The target was a phosphohistidine phosphatase from Pseudoalteromonas, and the binder was an antibody Fv modelled against a surface of helices, strands and loops.

Target sequence: MALPEKIVLFRHAEKMTGNNPHLTDKGVKRAKKLAVMLAPYKPTSLFSTRYYRTQQTITPLAEHTKLTVLPYNPRELPAFAETLRSLSGTIVVAGHSNTTPELIALLSGHVTHISETEFDKVFVLTPTKTPNTLHWQLDRLSSN

Starting design: VH: QVQLQESGAEVMKPGASVKISCKATGYTFTNLYIEWMKQRPGGGLEYIGEIYTANGRAYYNEKFKGKATFTADTSSNTAYMQLSSLTSEDSAVYYCARYQNLQMYWGQGTTLTVSS VL: DIELTQSPATLSVTPGDSVSLSCRASQSVEDFLHWYQQKSHEPPRLLIKYTSDRESGIPSRFSGSGSGTDFTLSINSVETEDFGMYFCGQDFSRPLTFGGGTKLEIK

The two are predicted to dock like this:
């Protein structure tokens, strides 16, 4: 059926301490940089977990594109990967240091890593589909 | 904001099927999760499931598998829930809702009465 | 499924009384516990999101506290407009679940 043109994935930006923390001022500035960086991709779907830090990271892009940020459950990533593979257009996904690499592996088979101190990594998956195969090219960008 | 308008009250016989609609008005309907809830008189809320309007993928609470079926029509900005093999236990108010800005926005509810 | 158990089922109070409503989850929902008010023949209205974050337009007499599995909605000095049903709900895990409700009624 449908297949996405690109899937862009990143971890939430710098956040305060606590259980469901908001972004720091530095994190807010990074979220705004992400919007500028990603607006040229003309996203058609935006996804985030329900935590403040992930929502706030993707919100400047959502405001710029006038798209609604849709939630996904980080504890149900295989089902979410199936949803992503069935969409068209350019999809942007905000996640966490553990869920973003897991989702990339589920989608593409690529093994990636994000340390707890890294907030700038941006991953871009681009599919190539033949009648019998689906391969994903991984590009690595930075929001610094 | 997108507003949700549900179809009007329904009175149905046992064994029948009914299709409740949920129409988005305001901005465009695309790229929404539409949630469906059931509330029996004097009772609490039950989550039936959800549909992603862009591609029609649905999640059903196990309790409602086989009872409820979701569809969406992006050209008419409308989501639908069909309830099959109606019994008196299906008599309830049914809500659609959407998730936005870290909260749910609810339709006005559709009252379904199943009487023998 | 994460079960939410509300207590008490009914609170009968006089305007001006202060009350606490309890919601207990069968397993941790972190802070993904939300409180709703529902008047007769209306959809639920969000009062408190994420345990303690009061929604815009909600009077300061409403407050929420707790974490993990034990949550409380407090109403300081109940007003006549506060009578109705109160539900907790969680969106930590699917299926979404709601408590059975607490009816706040005039004594």
């Amino acid at each position: 059926m449908a297949l996405p043109e690109k899937i862009v994935l990143f971890r939430h930006a710098e956040k305060m301490t606590g259980n469901n923390p908001h972004l720091t001022d530095k994190g807010v500035k990074r979220a705004k940089k992400l919007a500028v960086m990603l607006a040229p991709y003309k996203p058609t779907s935006l996804f985030s977990t329900r935590y403040y830090r992930t929502q706030q990271t993707i919100t400047p892009l959502a405001e710029h594109t006038k798209l609604t940020v849709l939630p996904y459950n980080p504890r149900e990533l295989p089902a979410f990967a199936e949803t992503l593979r069935s969409l068209s257009g350019t999809i942007v996904v905000a996640g966490h240091s553990n869920t973003t690499p897991e989702l990339i592996a589920l989608l593409s088979g690529h093994v990636t890593h994000i340390s707890e101190t890294e907030f700038d990594k941006v991953f871009v998956l681009t599919p190539t589909k033949t009648p019998n195969t689906l391969h994903w090219q991984l590009d690595r960008l930075s929001s610094n | 904001q997108v507003q949700l308008q549900e179809s009007g009250a329904e009175v149905m016989k046992p064994g029948a099927s009914v299709k409740i609609s949920c129409k988005a008005t305001g901005y465009t309907f695309t790229n929404l999760y539409i949630e469906w809830m059931k509330q029996r008189p004097g009772g609490g809320l039950e989550y039936i499931g959800e549909i992603y309007t862009a591609n029609g993928r649905a999640y059903y609470n196990e309790k409602f598998k086989g009872k409820a079926t979701f569809t969406a029509d992006t050209s008419s900005n409308t989501a639908y829930m069909q309830l099959s093999s109606l019994t008196s236990e299906d008599s309830a108010v049914y809500y659609c809702a959407r998730y936005q800005n870290l909260q749910m926005y609810w339709g006005q509810g559709t009252t379904l009465t199943v009487s023998s | 499924d994460i079960e939410l158990t509300q207590s008490p089922a009914t609170l009968s109070v006089t305007p001006g009384d202060s009350v606490s409503l309890s919601c207990r989850a069968s397993q941790s929902v972190e802070d993904f516990l939300h409180w709703y008010q529902q008047k007769s023949h209306e959809p639920p209205r969000l009062l408190i999101k994420y345990t303690s974050d009061r929604e815009s337009g909600i009077p300061s007499r409403f407050s929420g506290s707790g974490s993990g599995t034990d949550f409380t909605l407090s109403i300081n000095s109940v007003e006549t407009e506060d009578f109705g049903m109160y539900f907790c709900g969680q969106d930590f895990s699917r299926p979404l679940t709601f408590g059975g409700g607490t009816k706040l009624e005039i004594k």

The site lay mainly within target stretches Thr44 to Gln55 and Leu67 to Leu87, together with Asn20 and His22. Numbering ran sequentially along each chain, not by an antibody scheme. Nothing was measured: all structures and effects on binding were model predictions.

## Round 1: heavy-chain R57K

Arg57 in CDR-H2, which rested against target Glu82, became lysine. By the model, the variant was more likely to bind, and it became the running best. Lys57 made no consistent contact with the target, so the contacts did not explain the gain.

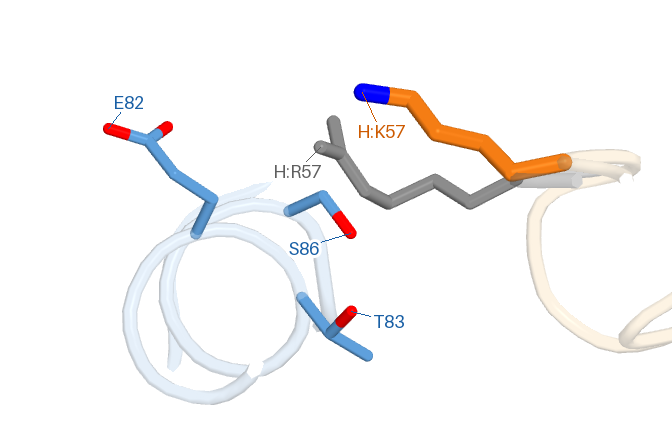
Heavy-chain R57K is shown with the old side chain in gray, the new one in orange, and target Glu82, Thr83 and Ser86 in blue. In every panel, a dashed line is a polar contact in that particular model; only those that persist from model to model count as bonds in the text.

## Round 2: light-chain E30W

Tryptophan replaced Glu30 in CDR-L1, a hydrogen-bond partner of target Tyr51. The substitution was predicted to destabilize the complex greatly and was dropped. The antibody could not be placed reliably, leaving the new contacts unknown. Losing the carboxylate, adding a bulky ring, or both may have been responsible.

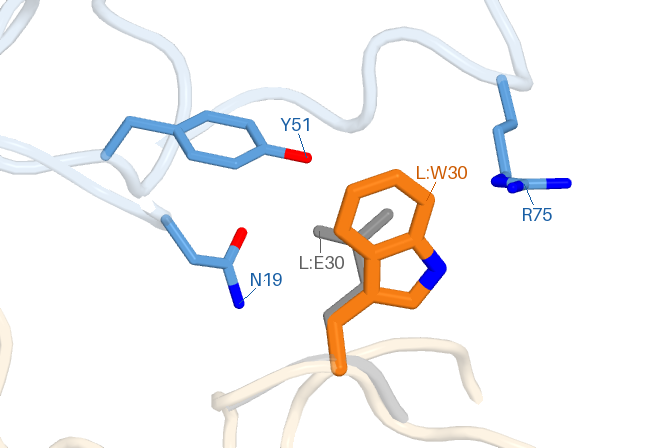
Light-chain E30W is shown with target Asn19, Tyr51 and Arg75.

## Round 3: light-chain F92Y

Phe92 in CDR-L3 lay against target Arg75 and hydrogen-bonded to it through the backbone. Tyrosine here made binding less likely, by the model, and was not kept. Tyr92 retained both contacts and added a backbone hydrogen bond to target Asn73, but heavy-chain Asn31 lost its bond to the backbone of target Thr44. The extra hydroxyl may have shifted the antibody unfavorably.

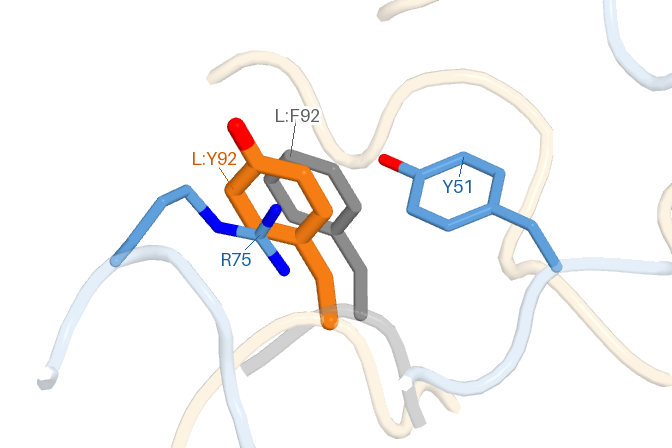
Light-chain F92Y is shown with target Tyr51 and Arg75.

## Round 4: light-chain D91I

Asp91 in CDR-L3, which formed a salt bridge with target Arg50, became isoleucine. This was predicted to destabilize the complex, so aspartate stayed. Ile91 still touched Arg50 but could not balance its charge, the probable cause. Heavy-chain Tyr99 also lost its hydrogen bond to Arg50 and its contact with target Pro71.

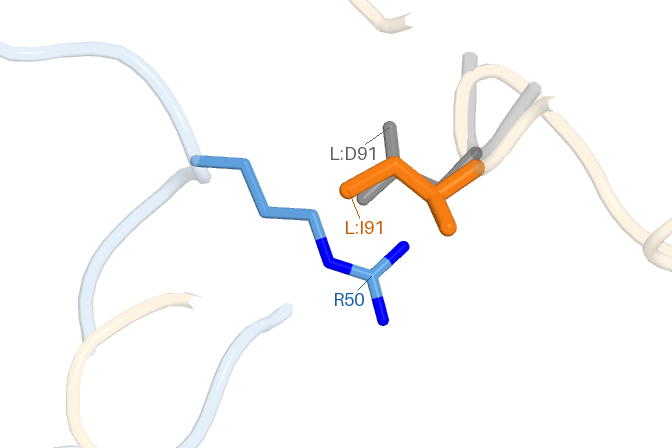
Light-chain D91I is shown with target Arg50.

## Round 5: light-chain F32A

Alanine replaced Phe32 in CDR-L1, whose ring sat against target Arg50 and Tyr51. The model rated the variant far less likely to bind, and it was discarded. No dependable arrangement of the complex emerged. A methyl group probably could not supply the broad surface that an aromatic ring offers to arginine and tyrosine.

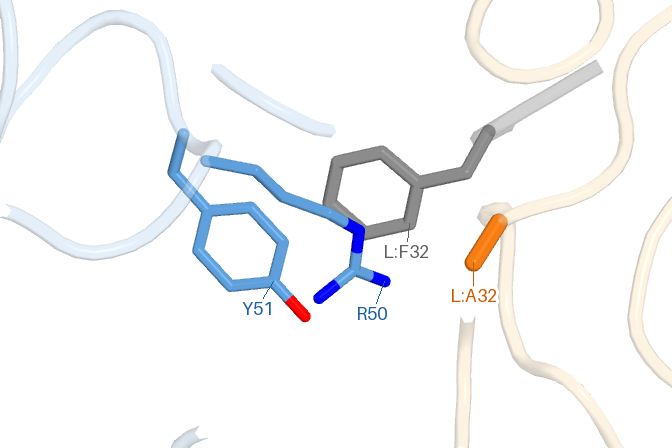
Light-chain F32A is shown with target Arg50 and Tyr51.

## Round 6: heavy-chain Y33N

Tyr33 in CDR-H1, which contacted target Leu70 and Pro71, became asparagine. The substitution was predicted to stabilize the complex and joined R57K in the running best.

Asn33 touched only Pro71, but heavy-chain Glu35 gained a salt bridge with target Arg50, while heavy-chain Tyr99 lost its hydrogen bond to that arginine. Heavy-chain Tyr52 gained a hydrogen bond to the Pro71 backbone and lost contact with target Leu87. The smaller side chain may have let its neighbors settle into better polar pairings.

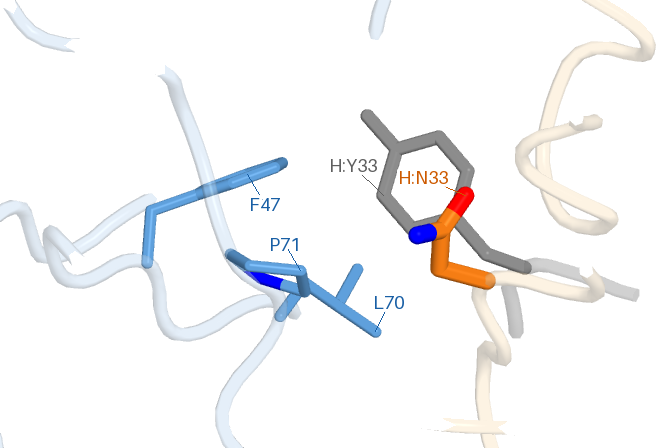
Heavy-chain Y33N is shown with target Phe47, Leu70 and Pro71.

## Round 7: heavy-chain K57R

Lys57, which now grazed target Glu82 and Thr83, reverted to arginine. Binding was about as likely as before, by the model, and lysine remained. Arg57 met both residues more fully without benefit, suggesting that the earlier preference for lysine depended on the surrounding interface.

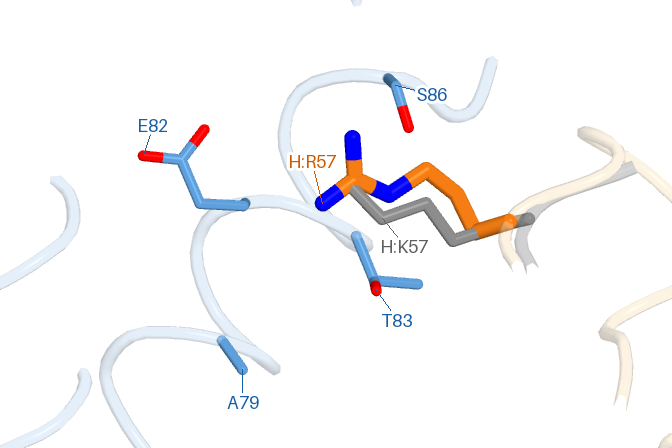
Heavy-chain K57R is shown with target Ala79, Glu82, Thr83 and Ser86.

## Round 8: light-chain R94Y

Tyrosine replaced Arg94 in CDR-L3, which formed a salt bridge with target Glu76. A large destabilization of the complex was predicted, and the running best stood. Tyr94 leaned on target Asn73 instead, and heavy-chain Asn31 lost its hydrogen bond to the target Thr44 backbone. Ring contact apparently could not replace the charge pair.

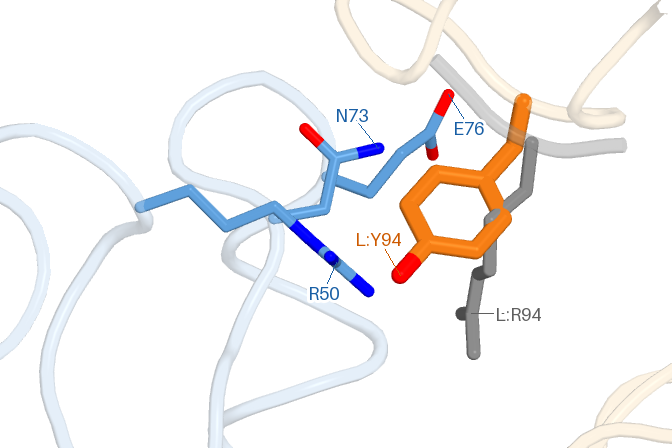
Light-chain R94Y is shown with target Arg50, Asn73 and Glu76.

## Round 9: light-chain R94E

The same Arg94, paired with target Glu76, next became glutamate. By the model, this variant was far less likely to bind, and it was set aside. Glu94 only brushed target Asn73, and heavy-chain Tyr52 lost contact with target Phe47 and Leu70. Reversing the charge probably turned attraction to Glu76 into repulsion.

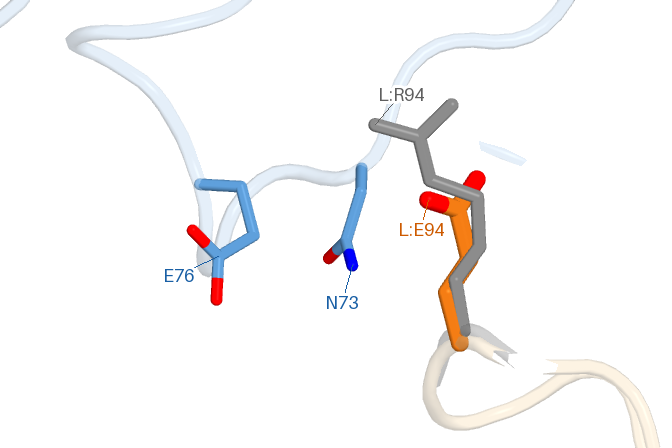
Light-chain R94E is shown with target Asn73 and Glu76.

## Round 10: light-chain R94T

Threonine then took the place of Arg94 opposite target Glu76. It was predicted to destabilize the complex, though less than tyrosine or glutamate, and arginine was retained. Thr94 had no lasting target contact. This small, neutral residue plausibly cost the salt bridge without adding a bulky ring or a repelling charge.

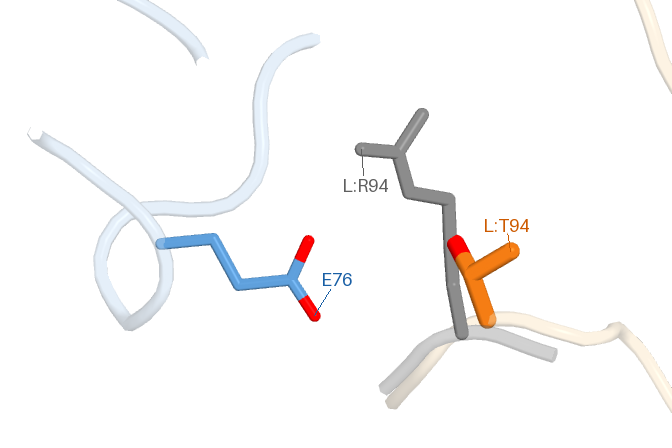
Light-chain R94T is shown with target Glu76.

## Round 11: heavy-chain F29Y

Phe29 in CDR-H1, which had no persistent target contact, became tyrosine. The model judged the variant more likely to bind, and F29Y was carried forward with Y33N and R57K. Tyr29 only skimmed target Thr68, while heavy-chain Asn31 gained contact with target Leu70 and lost its bond to the target Thr44 backbone. The benefit may have come indirectly, through an adjustment of the loop.

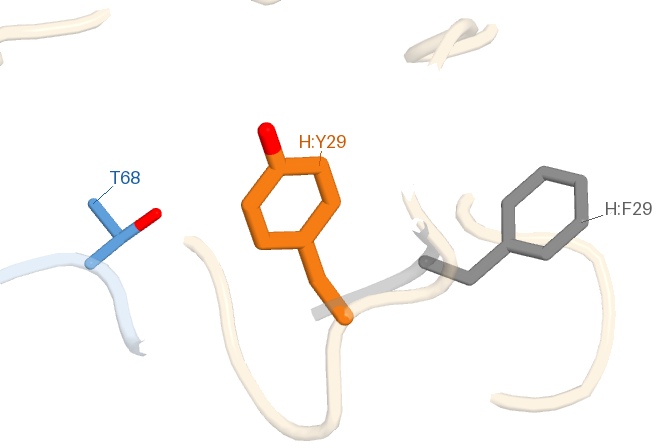
Heavy-chain F29Y is shown with target Thr68.

## Round 12: heavy-chain Y29R

Arginine replaced Tyr29, which lightly touched target Thr68. The predicted stability of the complex was essentially unchanged, and tyrosine stayed. Arg29 made only glancing contact with target Lys66 and Leu67, consistent with a peripheral position. Both residues have a polar tip that phenylalanine lacks, although no contact showed that this mattered.

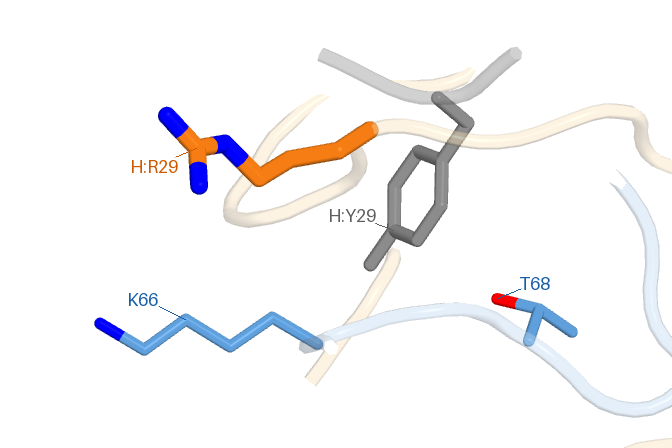
Heavy-chain Y29R is shown with target Lys66 and Thr68.

## Round 13: heavy-chain Y52V

Heavy-chain Tyr52 in CDR-H2 nestled against target Phe47, Leu70 and Thr83 and hydrogen-bonded to the target Pro71 backbone. Valine here was predicted to destabilize the complex severely and was rejected. Val52 reached only Leu70, probably because it was too short to span the patch.

Nearby contacts also shifted. Heavy-chain Asn31 exchanged target Ser45 and Leu70 for a backbone hydrogen bond to target Thr68, and heavy-chain Tyr29 settled against target Lys66 and Leu67. Heavy-chain Asn55 lost its bond to the target Thr83 backbone.

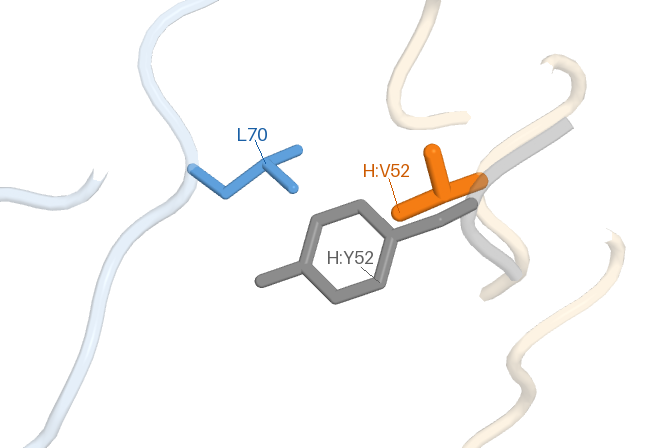
Heavy-chain Y52V is shown with target Leu70, with the old binder laid onto the new pose.

## Round 14: heavy-chain L102V

Leu102 in CDR-H3, which lay against target Tyr52 and Gln55, was shortened to valine. The model found binding about equally likely, and leucine was kept. Val102 preserved both contacts, and heavy-chain Tyr99 gained a hydrogen bond to the target Arg50 backbone. A smaller aliphatic group seemed sufficient here.

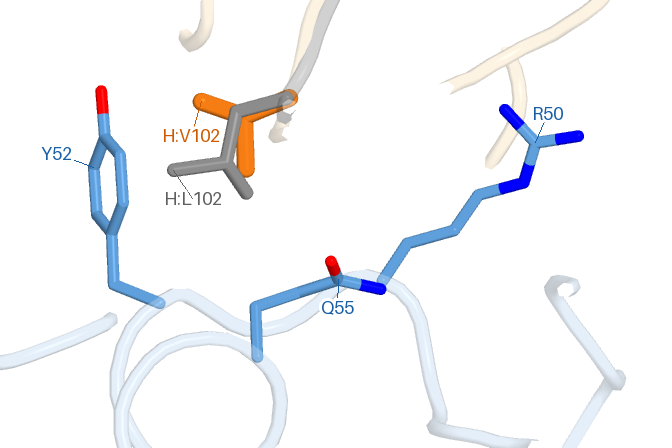
Heavy-chain L102V is shown with target Arg50, Tyr52 and Gln55.

## Round 15: light-chain F32I

Phe32, still against target Arg50 and Tyr51, became isoleucine. The variant was less likely to bind, by the model, and was not adopted. Ile32 held Tyr51 but lost Arg50. Elsewhere, light-chain Asp53 gained contact with target Tyr52, and heavy-chain Asn31 lost contact with target Leu70. Isoleucine probably replaced part of the ring's surface, which would explain a milder penalty than alanine's.

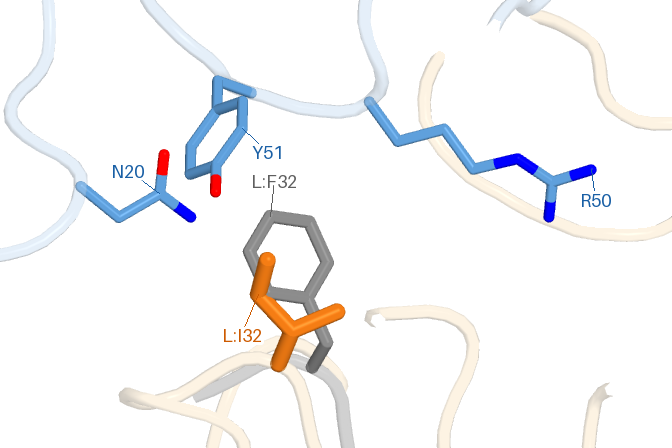
Light-chain F32I is shown with target Asn20, Arg50 and Tyr51.

## The resulting design

The best design overall carried heavy-chain F29Y, Y33N and R57K with an unchanged light chain. By the model, it was far more likely to bind than the start, and its interface was predicted with confidence.

Final design: VH: QVQLQESGAEVMKPGASVKISCKATGYTYTNLNIEWMKQRPGGGLEYIGEIYTANGKAYYNEKFKGKATFTADTSSNTAYMQLSSLTSEDSAVYYCARYQNLQMYWGQGTTLTVSS VL: DIELTQSPATLSVTPGDSVSLSCRASQSVEDFLHWYQQKSHEPPRLLIKYTSDRESGIPSRFSGSGSGTDFTLSINSVETEDFGMYFCGQDFSRPLTFGGGTKLEIK

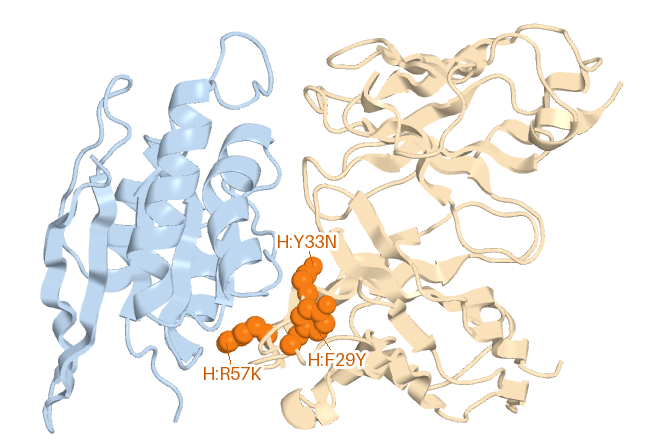
The whole final complex is shown with the target in pale blue, the binder in pale orange, and side chains that differ from the start as orange spheres.

The predictions favored an interface carried by aromatic rings and complementary polar groups. The preferred rings were heavy-chain Tyr52 across target Phe47, Leu70 and Thr83, and light-chain Phe32 against target Arg50 and Tyr51. On the light chain, the model favored a positive side chain at position 94 for target Glu76, an acid at 91 for target Arg50, and glutamate at 30 for target Tyr51.

On the heavy chain, the smaller, polar asparagine was preferred at position 33, where it accompanied a second salt bridge to target Arg50. There was more latitude at heavy-chain positions 29 (tyrosine or arginine), 102 (leucine or valine) and, once Asn33 was present, 57 (lysine or arginine). The predictions argued against shrinking the two key rings, removing or reversing the paired charges, and placing tryptophan at light-chain 30 or tyrosine at light-chain 92.